# Substitutions in a nanobody modelled against YigI

The starting design was a 115-residue nanobody (VHH) that could not be placed reliably on its target, the medium/long-chain acyl-CoA thioesterase YigI from Pseudomonadota. All structures, and the binding outcomes drawn from their interfaces, were computed rather than measured.

Target sequence: MSHKEEGPSGFQQLLGYRLAEWEDGYAVLELDVEHKHTNRAGVLHGGVLATLVDTACGFSATYCPVPGRVRRVVTLSLTTNFTGQVRHGLIKAVARRMSGGSRIVFCQADVFDQAGKLLGCGQGTFRYRTGSEHPEGVAL

Starting design: QVQLVESGGALVQPGGSLRLSCAASGFTFGDGILRWYRQAPGKEREWVAGMFGILFLISYEDSVKGRFTISRDDARNTVYLQMNSLKPEDTAVYYCNVQGFHKYWGQGTQVTVSS

Co-folded model of the target and the binder:
């Protein structure tokens, strides 16, 4: 059985990250770092890394395996620490849901390169949209 | 050659305590995410406890909060799950997991809580 995945957003299409793993409270995103993702120094742009932290955290809070249904959040705050550099190659953002209430959820994510080096880490605070606080979500 | 090996599972009476160990060989935990999962007969594997990222944030599934404690010993390359006030509902195979770029699973250790 496959889970129905919402189609990619415009930003996802632009950047090319993908959801590699998805469970309740847990998500892994992958991105193959290419020239378009780099800053003037030729290393991964901090904004791309922050996008992975934000998006992985959001997925970790919105697991919804029911076909035709989704859960949605909006980001209220995001903190990202930049701890390493990469120029190219596959990176993974690994996120999990932390504590929270019924409407507000906290998540954290770490981003690794293929050598296991931590490229960055961060936390996000998210608010569920109406109905999305329930595991069954809302109609797509 | 990378391995995670859980140990310490046993049969205990309700209210008892047990300490699970998960030893890594072939790699060090480093900044990886350390987690314990469990799987009861006929049920899906569920998350129990985690030690997340460079910030070492610790979290627990609601039903084990206050009873279970995750910890690590880097000198022994081992993560632990101290389980106190055990209940029949805690009966499961317990799995250790380490996630960085690569994900590793142990083969599990059986915990049975029965009078």
């Amino acid at each position: 059985m496959s889970h129905k995945e919402e189609g990619p957003s415009g930003f996802q299409q632009l950047l090319g990250y993908r959801l590699a793993e998805w469970e309740d409270g847990y998500a892994v995103l992958e991105l193959d770092v290419e020239h378009k993702h780099t800053n003037r120094a030729g290393v991964l742009h901090g904004g791309v890394l922050a996008t992975l932290v934000d998006t992985a955290c959001g997925f970790s809070a919105t697991y919804c395996p029911v076909p035709g249904r989704v859960r949605r959040v909006v980001t209220l705050s995001l903190t990202t620490n930049f701890t390493g550099q990469v120029r190219h190659g596959l990176i993974k953002a690994v996120a999990r849901r932390m504590s929270g209430g019924s409407r507000i959820v906290f998540c954290q994510a770490d981003v690794f390169d293929q050598a296991g080096k931590l490229l960055g880490c961060g936390q996000g605070t998210f608010r569920y949209r109406t109905g999305s606080e329930h595991p069954e979500g809302v109609a797509l | 050659q990378v391995q995670l090996v859980e140990s310490g599972g046993a049969l205990v009476q309700p209210g008892g305590s047990l300490r699970l160990s998960c030893a890594a060989s072939g790699f060090t935990f480093g900044d990886g995410i350390l987690r314990w999962y469990r799987q009861a007969p006929g049920k899906e594997r569920e998350w129990v406890a985690g030690m997340f990222g460079i910030l070492f944030l610790i979290s627990y599934e609601d039903s084990v909060k206050g009873r279970f404690t995750i910890s690590r010993d880097d000198a022994r390359n081992t993560v632990y799950l101290q389980m106190n006030s055990l209940k029949p509902e805690d009966t499961a195979v317990y799995y250790c997991n380490v996630q960085g770029f690569h994900k590793y699973w142990g083969q599990g250790t059986q915990v049975t809580v029965s009078s």

Residues are numbered sequentially along each chain, not by an antibody scheme. Each mutant was compared with the reference, the best design up to that point.

## The three binding loops

G53S replaced a CDR2 glycine whose contacts were undefined in the starting model. Predicted affinity improved over the start, and the mutant became the reference. S53 made no consistent contact with the target, so any benefit may have come from restricting the loop's flexibility.

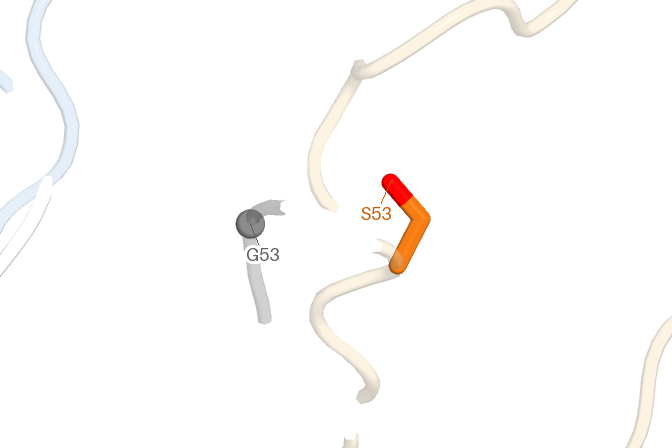
G53S, with the old residue gray and the new one orange; target residues, blue in these close-ups, are too distant to appear. Here and below, any dashes link polar atoms that lie close in one sampled model; only those that persist from model to model count as bonds in the text.

I33Y/S59L/F101W altered all three loops. In CDR1, I33 had rested against target V94, D110 and F112, while S59 in CDR2 grazed target Q108. In CDR3, F101 had contacted target L90, K92, D113 and Q114, with a backbone hydrogen bond to K92. Once these substitutions were introduced, the predicted interaction weakened sharply, and they were discarded. The binder no longer had a reliable placement, possibly because the larger rings did not fit at positions 33 or 101.

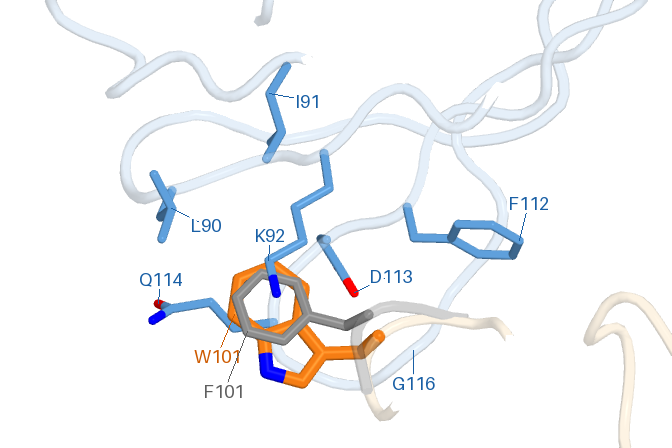
F101W beside target L90, K92, F112, D113 and Q114.

I54L/Q99I replaced I54, which lay against target T83 and L118, and Q99, which hydrogen-bonded to target Y26 and touched V94. The pair amounted to a downgrade in predicted binding and was not kept. No dependable binding mode emerged, and the two effects could not be separated.

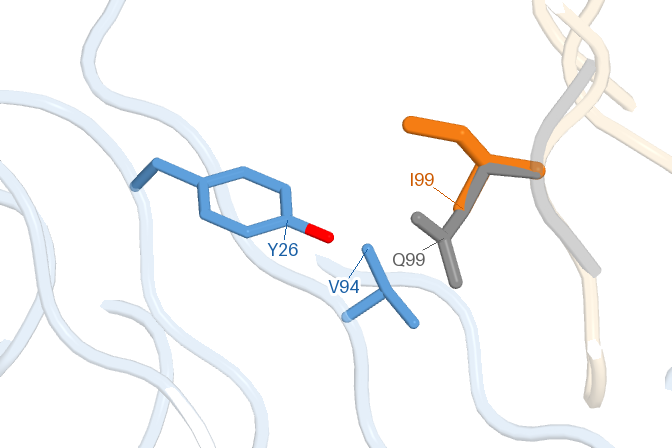
Q99I of the double mutant, with target Y26 and V94.

Q99I alone changed the same glutamine beside target Y26 and V94. Predicted affinity diminished versus the reference, which was retained. The placement was again uncertain, suggesting that a branched, nonpolar side chain was a poor substitute for the flexible amide near target Y26.

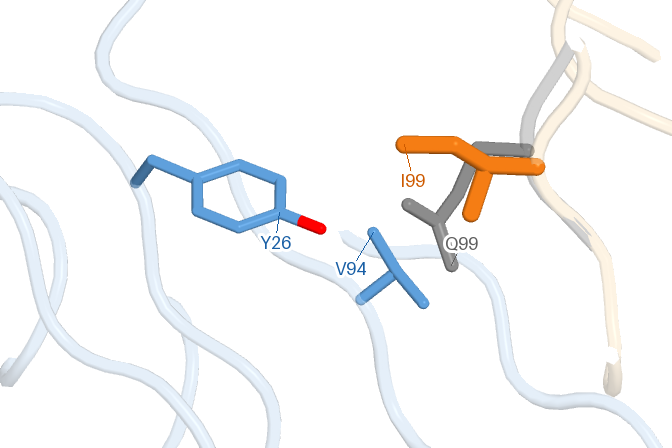
Q99I alone, with target Y26 and V94.

## CDR1 and neighbouring loop contacts

R35L replaced a CDR1 arginine that sat close to target R96, another positive charge. With this substitution, the modelled interaction strengthened, and L35 was carried forward. Leucine formed no persistent target contact, and binder L55 lost its contact with target C121. Relief of charge repulsion was the likely benefit.

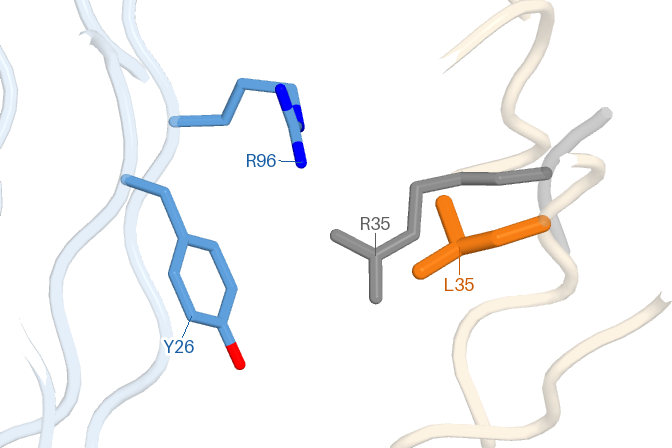
R35L near target Y26 and R96.

D31N/L57G changed D31, which touched target L118 and hydrogen-bonded to its backbone, and L57, which had no regular partner. The pair represented an upgrade in predicted binding and was adopted. N31 stayed against target L118 but bonded to the backbone of G116. Binder F101 gained contact with target F112 as I33 lost it, binder K103 formed a salt bridge with target E23, and binder Y37 lost a hydrogen bond to target R96. A neutral amide may have suited this target loop better than a carboxylate, although neither substitution was tested alone.

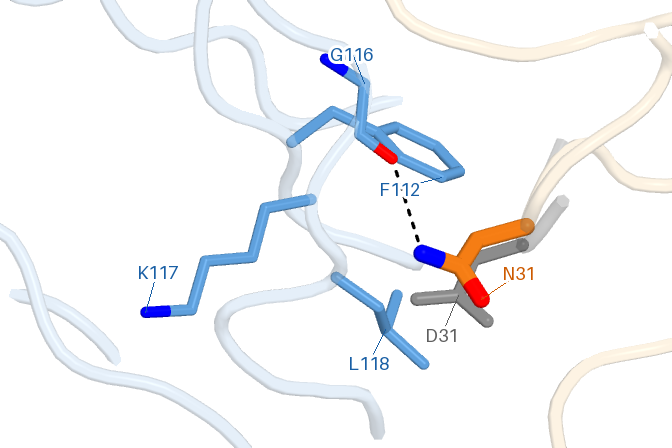
D31N beside target F112, G116, K117 and L118.

N31Y/F101L replaced that asparagine, at target G116 and L118, and the phenylalanine lying among target L90, K92, F112, D113 and Q114. Computed affinity fell far below that of the reference, and both substitutions were dropped. The mutant could not be positioned with confidence. Loss of the amide's hydrogen bond, the broad aromatic surface at 101, or both may have been responsible.

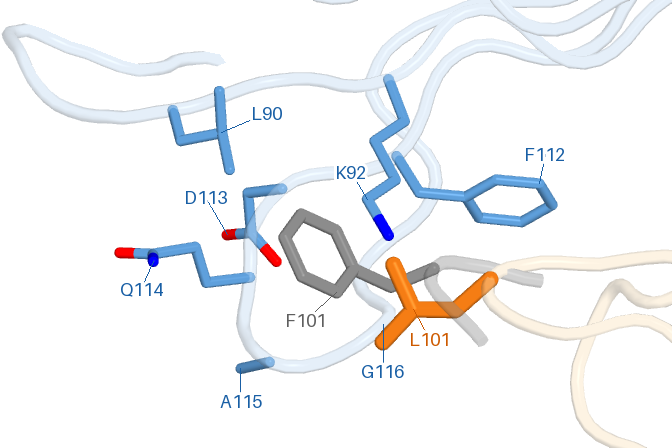
F101L among target L90, K92, F112, D113 and Q114.

## CDR2 and the target strands

I33H/I54Y changed I33, which touched target D110, and I54, which by then had no stable contact. Once the pair was introduced, the predicted interaction weakened greatly, leaving the reference unchanged. H33 hydrogen-bonded to target D110, and Y54 found no lasting partner. Binder Y37 regained its bond to target R96, while N31 lost its bond to target G116. The added hydrogen bonds apparently did not compensate, but the contacts did not explain so large a decline.

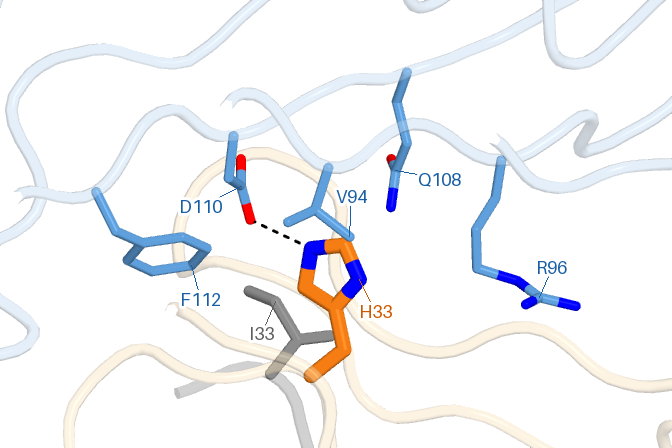
I33H with target V94, R96, Q108, D110 and F112.

I54Y/L55Q combined the same substitution of the unengaged I54 with replacement of L55, which lay against target N81 and C121. This combination was an upgrade in modelled binding and became the reference. The binder shifted, and Y54 settled against target T79, N81, C121, G122 and Q123, while Q55 made no consistent contact. Binder I33 gained target V94 and F112, and W47 gained target R96. The contacts of binder N31, F52 and F56 with target G116, M98 and Q108, respectively, were lost. The tyrosine seemed to take over and extend the patch vacated by L55, so the preceding decline may have reflected H33 or competition from L55.

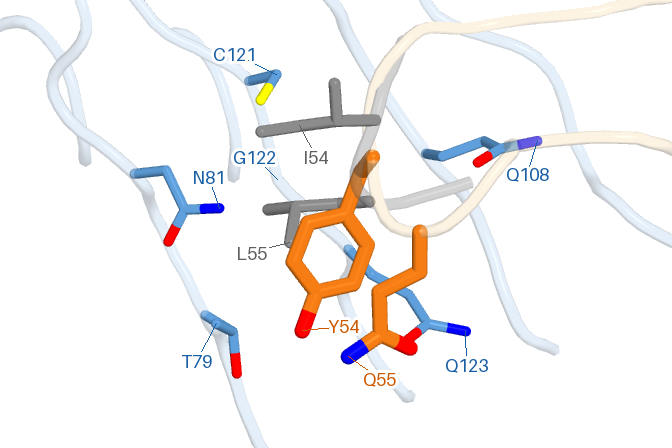
I54Y/L55Q with target T79, N81, Q108, C121, G122 and Q123, the old binder overlaid on the new pose.

Y54I restored isoleucine in place of the ring on that patch, keeping Q55. Predicted affinity diminished, and Y54 was retained. I54 had no steady partner, and the binder shifted, reversing the accompanying gains and losses. This isolated a contribution from tyrosine, probably through its reach across the target strands.

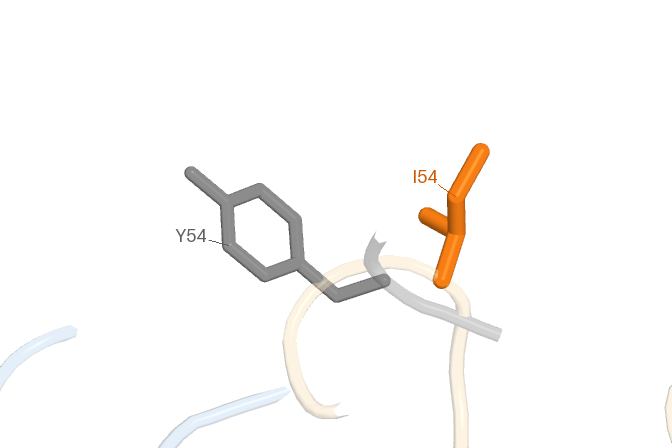
Y54I, with the old binder overlaid on the new pose and no target residue near enough to draw.

Y54H put a smaller ring in place of the tyrosine spanning target T79, N81 and C121 to Q123. With histidine present, the computed interaction weakened, and the mutant was set aside. H54 touched only target C121. Binder F52 and S53 lost target A95 and C121, respectively, although K103 gained a hydrogen bond to target Y26. Aromatic character alone appeared insufficient without tyrosine's size.

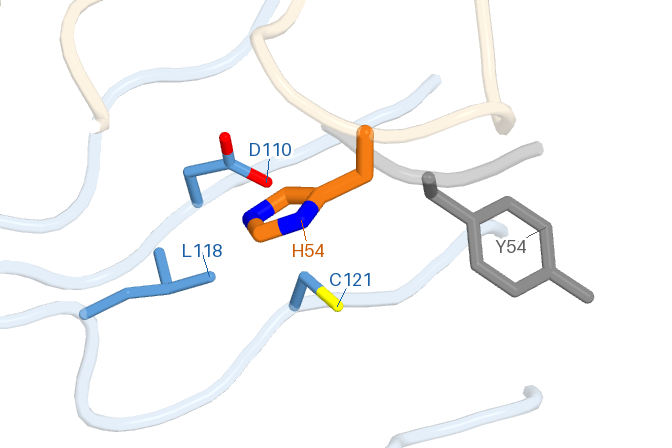
Y54H with target D110, L118 and C121, the old binder overlaid on the new pose.

F52G/Y54L/Q99I replaced the same tyrosine along with F52, which covered target A95, R96 and Q108 to D110, and Q99, which hydrogen-bonded to target Y26 and touched V94. The set was a downgrade in predicted binding and was rejected. In a shifted pose, G52 only brushed the target, L54 met target L118, and I99 touched target Y26 and V94 without a hydrogen bond. Binder I33 and G57 gained contacts with target R96 as W47 lost its own, and S53 traded packing on target C121 for D110. Removing two rings plausibly contributed, but Q99I had also been unfavorable alone.

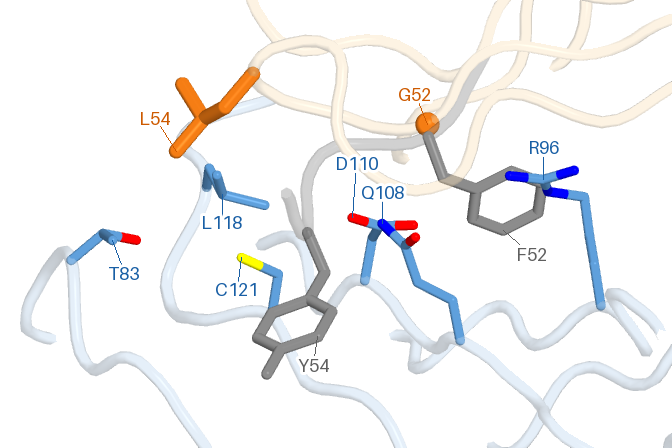
F52G and Y54L with target T83, R96, Q108, D110, L118 and C121, the old binder overlaid on the new pose.

## The surface around target F112 and Y26

G100P replaced a CDR3 glycine in light contact with target V94 and F112. Predicted affinity dropped steeply, and glycine was kept. No reliable pose remained. Proline may have prevented the backbone conformation that positioned binder Q99 and F101.

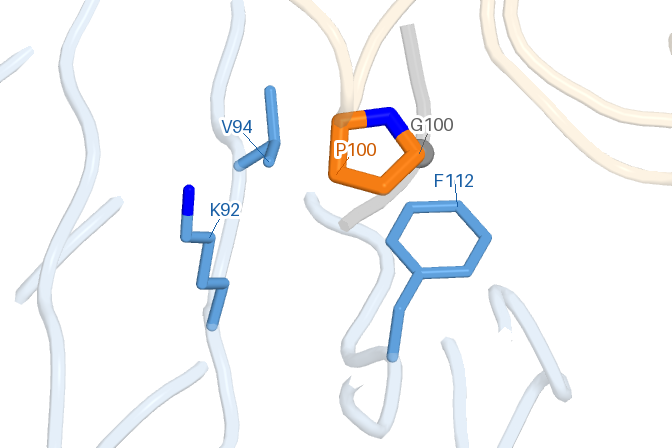
G100P near target K92, V94 and F112.

G32F/S53N/K103R changed one residue in each loop. G32 had grazed target F112, S53 had hydrogen-bonded to target D110 and touched C121, and K103 had formed a salt bridge with target E21. Once all three were introduced, the predicted interaction strengthened, and the mutant became the reference. F32 lay against target F112 and G116, N53 bonded to target D110 and touched L118 and C121, and R103 paired with target E23 while resting on Y26. Binder F52, Y54 and F101 gained target M98, Q108 and F112, respectively, whereas I33 lost target V94 and F112, and W47 lost target R96. The larger side chains probably added packing while preserving polar contacts, though none could be credited individually.

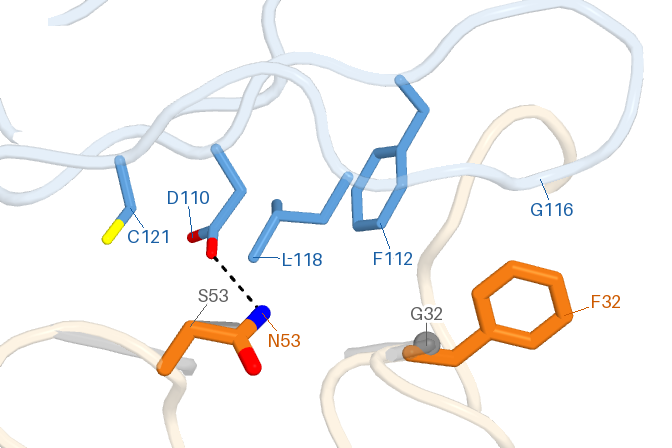
G32F and S53N with target D110, F112, G116, L118 and C121.

I33L/F52W/Q99F replaced I33, against target R96 and D110, F52, against target R96 and M98, and Q99, against target Y26. The combination was a large downgrade in expected binding and was discarded. With no trustworthy placement, contacts could not identify the cause, although crowding by the larger rings was possible.

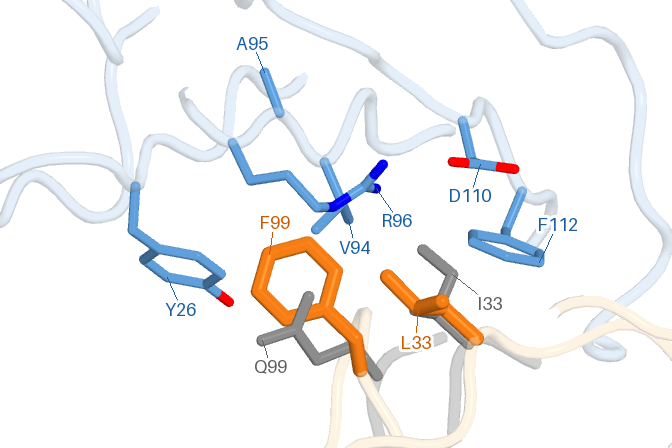
I33L and Q99F with target Y26, V94, R96, D110 and F112, the mutant overlaid on the reference pose.

Q99I was then made in this reference, where glutamine touched target Y26 without a hydrogen bond. Predicted affinity diminished, and Q99 stayed. I99 contacted target V94 instead, and binder Y54 lost target Q108. The preference for glutamine therefore seemed to involve its shape and reach, beyond any hydrogen bond.

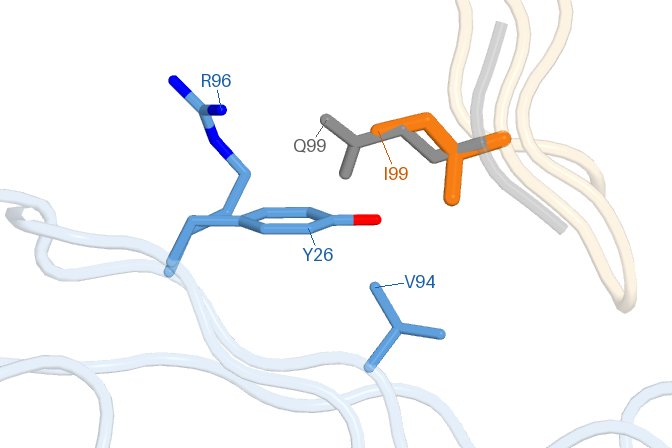
Q99I with target Y26, V94 and R96.

## The whole interface

The best design carried D31N/G32F/R35L/G53N/I54Y/L55Q/L57G/K103R. Its predicted binding was far better than that of the start, and its interface was modelled with confidence.

Final design: QVQLVESGGALVQPGGSLRLSCAASGFTFGNFILLWYRQAPGKEREWVAGMFNYQFGISYEDSVKGRFTISRDDARNTVYLQMNSLKPEDTAVYYCNVQGFHRYWGQGTQVTVSS

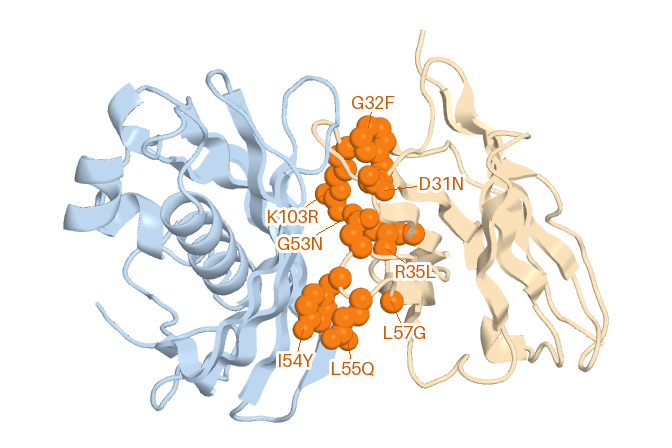
The final complex, with the target pale blue, the binder pale orange and side chains that differ from the start as orange spheres.

The predictions favored aromatic side chains spread across the target's strands and the adjoining loop. Binder Y54, on target T79, Q108, G122 and Q123, had the clearest support, outperforming both isoleucine and histidine. Binder F101 covered target L90 to K92 and F112 to Q114, F32 met target F112 and G116, and F52 and I33 shared target R96, although these four positions were only changed in combinations. The favored polar residues were N31 at target L118, N53 bonded to target D110, Q99 against target Y26, and a positive side chain at 103 paired with target E23.

The predictions disfavored arginine at binder position 35 near target R96, isoleucine at 99 and proline at 100. Every combination that replaced binder I33, F52 or F101 also fared worse, so the models supported keeping isoleucine at 33 and phenylalanine at 52 and 101.